# Side-chain replacements in a minibinder against a Leptospira aldo/keto reductase

The target is an aldo/keto reductase from Leptospira.

Target sequence: MISSLTLGTVQFGLQYGIANQVGQISLGEASNILQEAWENGVRTLDTAVAYGESEQVLGQIGVNDWSVVSKLPPLPTDVSLVHEWVDSTIASSLSRLKVNNLAGLLLHNSANLLEEKGEELYAALARLKRQGIVKKIGISIYDVKDIDSYLAKYELDIVQLPLNVFDRRLIRSGRIDQFTAMGIEIHVRSVFLQGLLLMESKFRPPYFNQWATLLSKWDDWILQNQITRLEASLGFVGSVSGIDKIIVGVDSRAHLSEIIENSVRNRLLEIPDEISSEDPNLILPYNWKS

Starting binder sequence: DVWEAPLPFEVLLQGFTREVIKELIRRYAEETGEEVDPEEIQSINFDEPPDGFVILVRFPDFPLRIEIKDGRVRIERLD

Computed backbone of the complex, before any changes:
Amino acid sequence: MISSLTLGTVQFGLQYGIANQVGQISLGEASNILQEAWENGVRTLDTAVAYGESEQVLGQIGVNDWSVVSKLPPLPTDVSLVHEWVDSTIASSLSRLKVNNLAGLLLHNSANLLEEKGEELYAALARLKRQGIVKKIGISIYDVKDIDSYLAKYELDIVQLPLNVFDRRLIRSGRIDQFTAMGIEIHVRSVFLQGLLLMESKFRPPYFNQWATLLSKWDDWILQNQITRLEASLGFVGSVSGIDKIIVGVDSRAHLSEIIENSVRNRLLEIPDEISSEDPNLILPYNWKS
Amino acid sequence: DVWEAPLPFEVLLQGFTREVIKELIRRYAEETGEEVDPEEIQSINFDEPPDGFVILVRFPDFPLRIEIKDGRVRIERLD
Repeated sequence: MISSLTLGTVQFGLQYGIANQVGQISLGEASNILQEAWENGVRTLDTAVAYGESEQVLGQIGVNDWSVVSKLPPLPTDVSLVHEWVDSTIASSLSRLKVNNLAGLLLHNSANLLEEKGEELYAALARLKRQGIVKKIGISIYDVKDIDSYLAKYELDIVQLPLNVFDRRLIRSGRIDQFTAMGIEIHVRSVFLQGLLLMESKFRPPYFNQWATLLSKWDDWILQNQITRLEASLGFVGSVSGIDKIIVGVDSRAHLSEIIENSVRNRLLEIPDEISSEDPNLILPYNWKS
Repeated sequence: DVWEAPLPFEVLLQGFTREVIKELIRRYAEETGEEVDPEEIQSINFDEPPDGFVILVRFPDFPLRIEIKDGRVRIERLD
């Protein structure tokens, strides 16, 4: 599992979290996190143009030896020459990161490929790949069902999408072997569902009372199996065959150390199917209202 | 209440730093009359819907939901 761990970097560009009383993760702490991750075999960073100061922080630390995956922001509605915008945006990204190339470039808004300028956008990405500026191109999506429209028209190297104990749509789709056979890397995110899977019941916001039965099943299963929520959440995703990258974000070196410790255990976990949901108001955090 | 204003796409490309989020909240409070202090932020949750971004900002009394789409920002107080 260590070789598939990928460090998410949105926390380097934003201040957040109730325990974060000093502010954004300091440059020194971000550097310590990368150093420990590297020492333990992590080689891939997941970032985006839109993650605030994240790309600049990474560039200041120095990430030339890392495999860096970034994301192109949504195409502006008034863009006239898509390839010029793509080239300019990526040039700025490389400048902030202080690297000469990216291991991967994803579309943050994949729907742009299905819109009027989608073919021009894809041609720009494909050209960057031919030039060696970007080694792999791909998309970020929220539902594996949406993939068919893209694959009907375009060749992709990477698909990034959610996978966690509650959100098992990727597994249920039966598509993992198809993606592998096509040479498409699978990058999974939201492993901890923004921390909801790690929270004790008393700390969960009232919005989640709507799923009290599901959350009780999760809590009871954790207790019954004498396992931590972190170990169960990470172990669930790590047990899924065919996942190429498991993206995890951390707020501190201590959090990273816990993830690394639990990643080497590599236990096969059978978490009951009823501990899951397809309710978009639960499994898609951008729908949360509390 | 719901508040909506233009947000230059250039700001989106520079990201949602703490100072950007605080300025959006100051604008929201000033224009709606809501008593919200950007210095009292307890937590920030960031997410990436397909066509934009969502930021959930928690204060002692209530959260604010900041939605950014198509060069516009929409801020809603949640109860």

All structures and binding effects described here are predicted by computation, and none has been measured in the laboratory.

## The binder's second strand, second helix and nearby loop

The first candidate combines R18L, in the binder's second helix, with P49I, in its second strand, and is predicted to bind about as well as the starting design. Neither sequence settles into a reliable position on the target, so there are no contacts to compare. The starting design remains the best design so far.

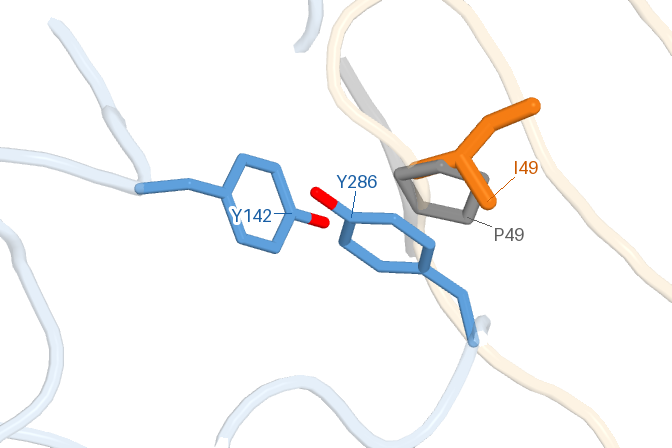
P49I near target Y142 and Y286, with the old side chain in gray, the new one in orange and target residues in blue. The close-ups each come from a single predicted structure, whose polar contacts are dashed; some don't hold up in repeat predictions, and the text doesn't count them.

S43N, also in the second strand, leaves predicted binding essentially unchanged. It exchanges one small polar side chain for another, the binder's placement stays uncertain, and the replacement is dropped.

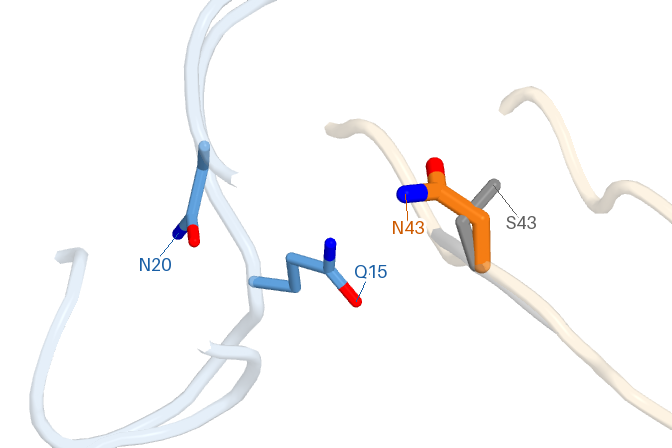
S43N near target Q15 and N20, with the old binder superimposed on the new pose.

Pairing F16L, in the loop before the second helix, with F46L, in the second strand, also makes little difference to predicted binding. Two aromatic rings give way to smaller hydrophobic groups, but no definite complex emerges. Neither is retained.

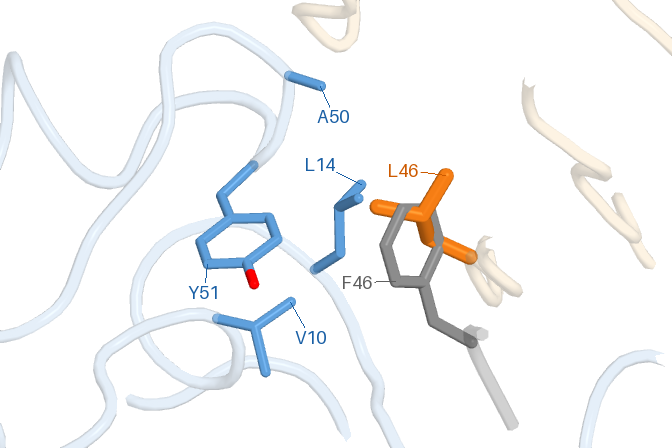
F46L with target V10, L14, A50 and Y51.

With F16L and R18A together, the binder is predicted to bind more tightly, and it now adopts a defined pose. The backbone of binder L16 forms a hydrogen bond with that of target A50, while binder A18 only grazes target L14. Removing a long, charged arginine may let this region approach the target, although the contributions of the two replacements cannot be separated. This candidate becomes the best design so far.

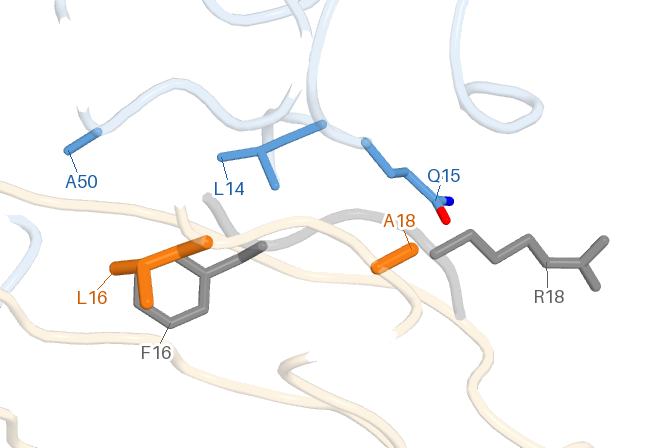
F16L and R18A with target L14, Q15 and A50.

## The second strand and its neighbors

The F46E candidate is predicted to bind far more weakly. In the best design so far, binder F46 rests against target L14, Y16 and Y51, and its backbone forms a hydrogen bond with target Q194. With glutamate, the defined pose disappears, probably because a carboxylate is costly to bury and cannot reproduce the ring's packing. F46 stays.

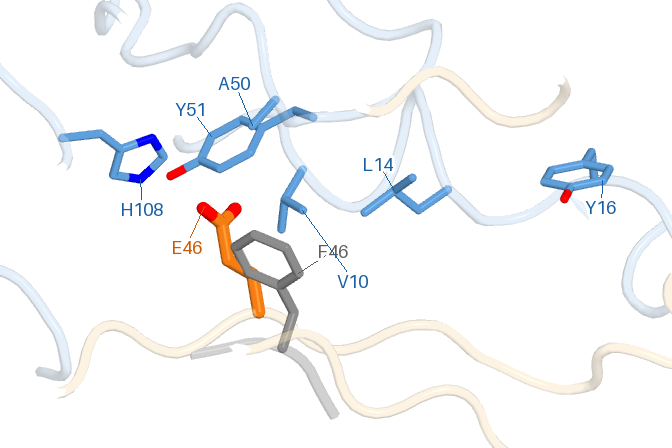
F46E with target V10, L14, Y16, A50, Y51 and H108.

Two positions along, E48P is likewise predicted to bind much more weakly. Binder E48 both lies against and forms hydrogen bonds with target Y51 and H108, whereas the proline variant cannot be placed reliably. Proline has no polar side chain to serve these partners, and its ring may also distort the strand. The glutamate is retained.

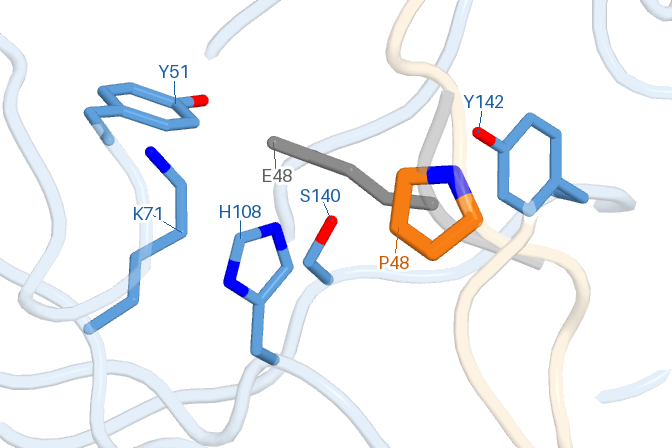
E48P with target Y51, K71, H108, S140 and Y142.

A candidate carrying F46L and R58Q is predicted to bind more weakly, and it too lacks a dependable pose. Leucine may fill less of the space that binder F46 occupies against target L14, Y16 and Y51. In the third strand, binder R58 had touched target I18 and S290 and donated a hydrogen bond to the S290 backbone, which the shorter glutamine may not reach. Either replacement could be responsible, and both are discarded.

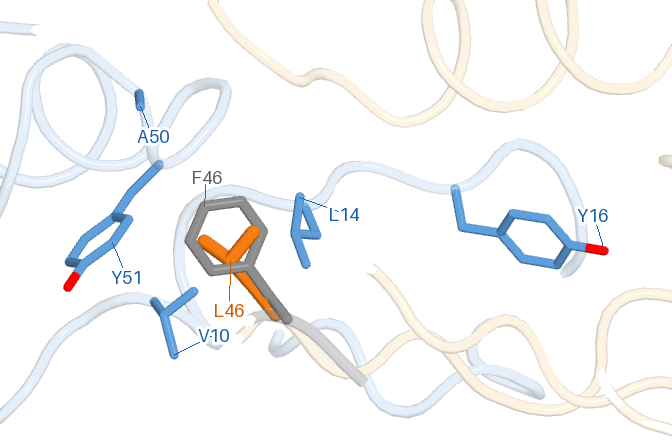
F46L with target V10, L14, Y16, A50 and Y51.

N45Q and P49A, both in the second strand, give a design that is predicted to bind more tightly. Binder N45 had touched target G17 and formed a hydrogen bond with target Q194; the longer Q45 lies against target W288 instead. Binder A49 preserves the proline's packing on target Y286 and adds a backbone hydrogen bond to target Y142, perhaps because alanine frees the strand to adjust.

Nearby, binder D47 switches its hydrogen bond from target Y142 to Q194, and binder P50 comes to rest on target Y286. The predicted gain belongs to the pair, and both replacements are carried forward.

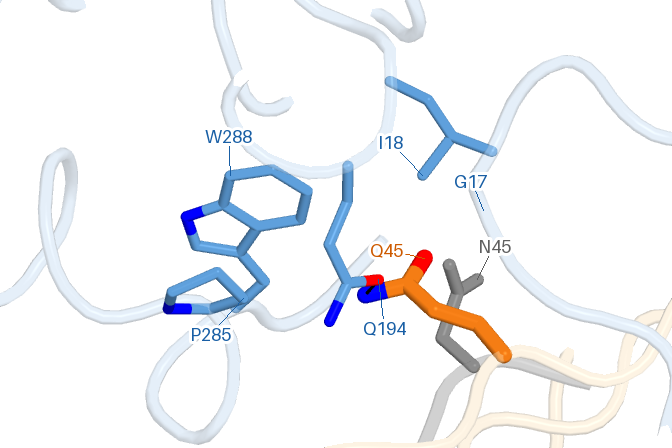
N45Q with target G17, I18, Q194, P285 and W288.

Adding I41P, in the loop before the second strand, and F53Y, in the third strand, yields a candidate predicted to bind more tightly still. Binder I41 had no stable partner, whereas P41 meets target Y16. Binder Y53 sits against target A50, P74 and H108, just as phenylalanine did.

Binder E48 also gains packing against target K71, and the backbones of binder A49 and G52 form hydrogen bonds with target H108. This suggests a closer fit around the histidine, though it cannot be assigned to either replacement. The candidate is now the best design so far.

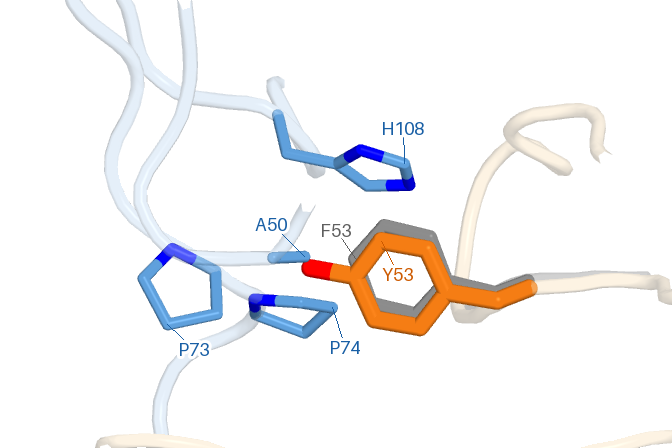
F53Y with target A50, P73, P74 and H108.

The combination of P38V, in a loop, and E48D is predicted to bind more weakly. Valine loses the backbone hydrogen bond that binder P38 made with target Y16. Aspartate keeps the hydrogen bonds to target Y51, H108 and Y142, but gives up the salt bridge to K71 and the packing on Y51 and K71.

Binder A49 and G52 also lose their bonds to target H108, although binder Y53 gains one. Aspartate is plausibly too short to reach the lysine, but the loop replacement may contribute as well. Neither is kept.

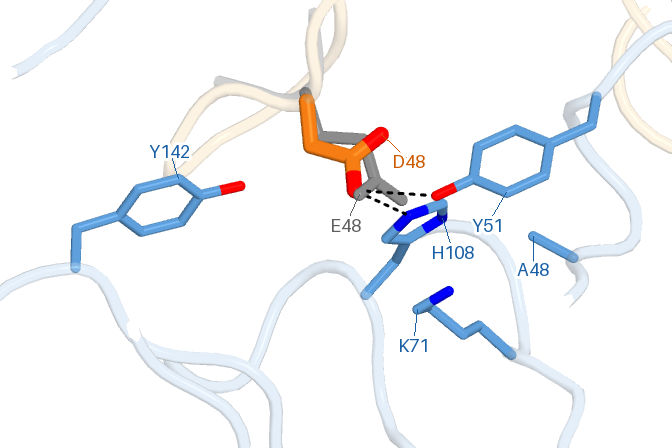
E48D with target A48, Y51, K71, H108 and Y142.

F46Y adds only a hydroxyl group, yet the candidate is predicted to bind far more weakly. At this stage binder F46 nestles against target V10, L14 and Y51, and with tyrosine no reliable pose remains. Together with the glutamate and leucine candidates, this suggests a closely fitted nonpolar site with little tolerance for altered shape or polarity. Phenylalanine stays.

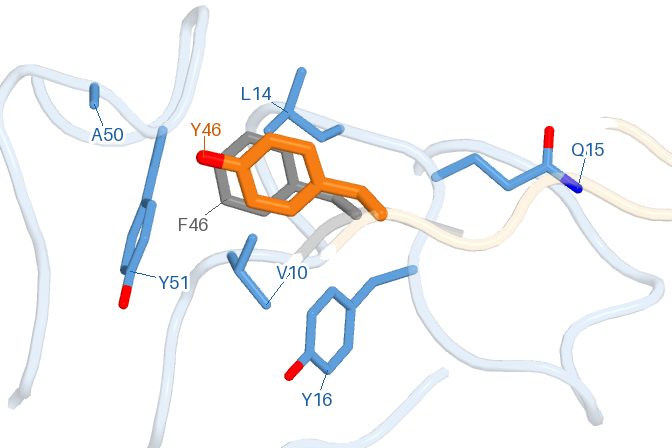
F46Y with target V10, L14, Q15, Y16, A50 and Y51.

## The second helix and the target's C-terminal loop

K22D reverses a charge in the binder's second helix and is predicted to bind about equally well. The lysine's contact with target Y16 disappears, as does a hydrogen bond from binder R65 to the backbone of target W288. These contacts appear dispensable, but the replacement offers no predicted advantage and is set aside.

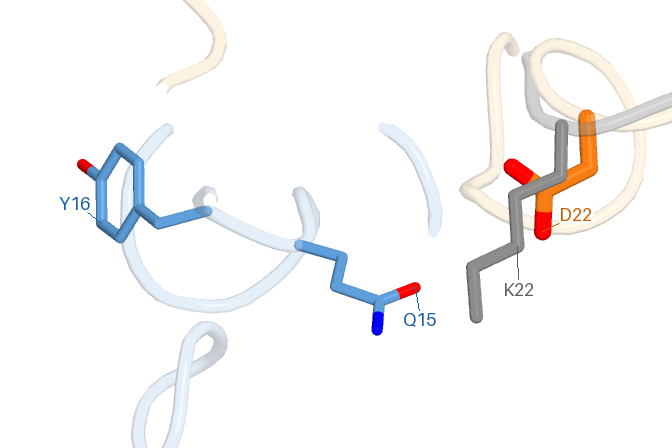
K22D with target Q15 and Y16.

With L56R, in the third strand, the binder is predicted to bind far more tightly. Binder L56 lay against target S290, whereas arginine forms a hydrogen bond with the backbone of target P285. Its long side chain and hydrogen-bond donors are well suited to reaching a backbone carbonyl.

Meanwhile, binder Q45 leaves target W288, and binder R58 and R65 lose their hydrogen bonds to the backbones of target S290 and W288, respectively. The contacts alone therefore do not readily explain the size of the predicted gain. R56 joins the best design so far.

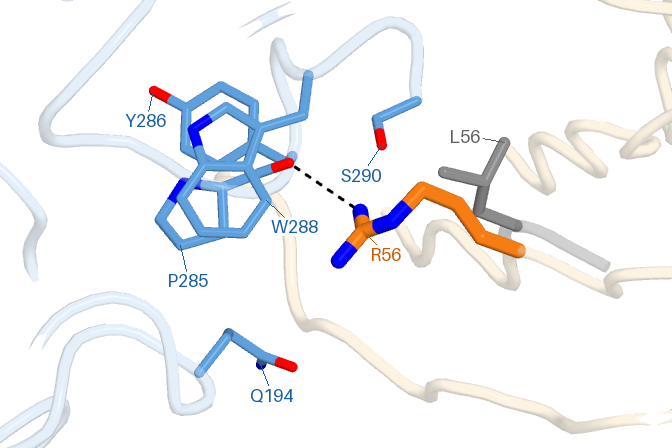
L56R with target Q194, P285, Y286, W288 and S290.

## Around target K71 and the binder's C-terminus

The candidate with E48Q and L78Q is predicted to bind much more weakly. Binder Q48 forms hydrogen bonds with target H108, S140 and Y142, but loses the salt bridge to K71 and its contacts with Y51. Near the binder's C-terminus, Q78 still touches target K289 but, unlike leucine, no longer touches S290.

New contacts from binder F46 to target A50 and from binder R65 to the target W288 backbone do not compensate. Loss of the negative charge is a likely cause, consistent with the proline and aspartate candidates, although L78Q is not tested alone. Both replacements are rejected.

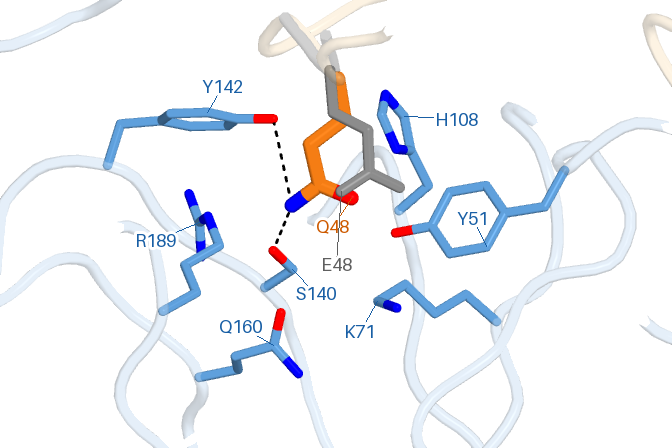
E48Q with target Y51, K71, H108, S140, Y142, Q160 and R189.

## The resulting design

The best design overall carries F16L, R18A, I41P, N45Q, P49A, F53Y and L56R. It has a confidently modelled interface and is predicted to bind far more tightly than the starting design.

Final binder sequence: DVWEAPLPFEVLLQGLTAEVIKELIRRYAEETGEEVDPEEPQSIQFDEAPDGYVIRVRFPDFPLRIEIKDGRVRIERLD

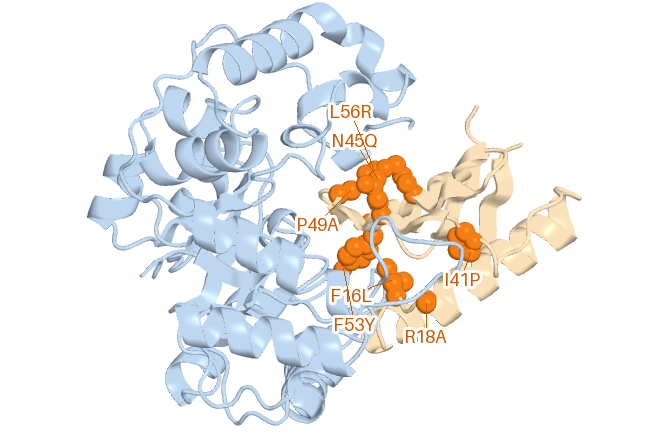
The final complex, with the target in pale blue, the binder in pale orange and side chains that differ from the start as orange spheres.

## What the predictions favor

The predictions favor an interface centered on the binder's second and third strands. Position 46 calls for phenylalanine against target V10 and Y51. Position 48 calls for glutamate, with the length and charge to pair with target K71 while bonding to Y51 and H108. Position 56 favors arginine, which reaches the backbone of target P285.

Supporting these, binder D47 bonds to target Q194, a small alanine at binder position 49 offers its backbone to target H108 and Y142, and the ring of binder Y53 covers target A50, P74 and H108. Hydrophobic binder residues complete the surface: F9 and L13 on target W85, P50 and V54 on target Y286, and L78 on target K289 and S290. Leucine at binder position 16 and alanine at 18 are favored as a pair.

The predictions argue against charge, an added hydroxyl or, less certainly, a smaller side chain at position 46. At position 48 they disfavor proline and probably any residue that shortens or neutralizes the glutamate.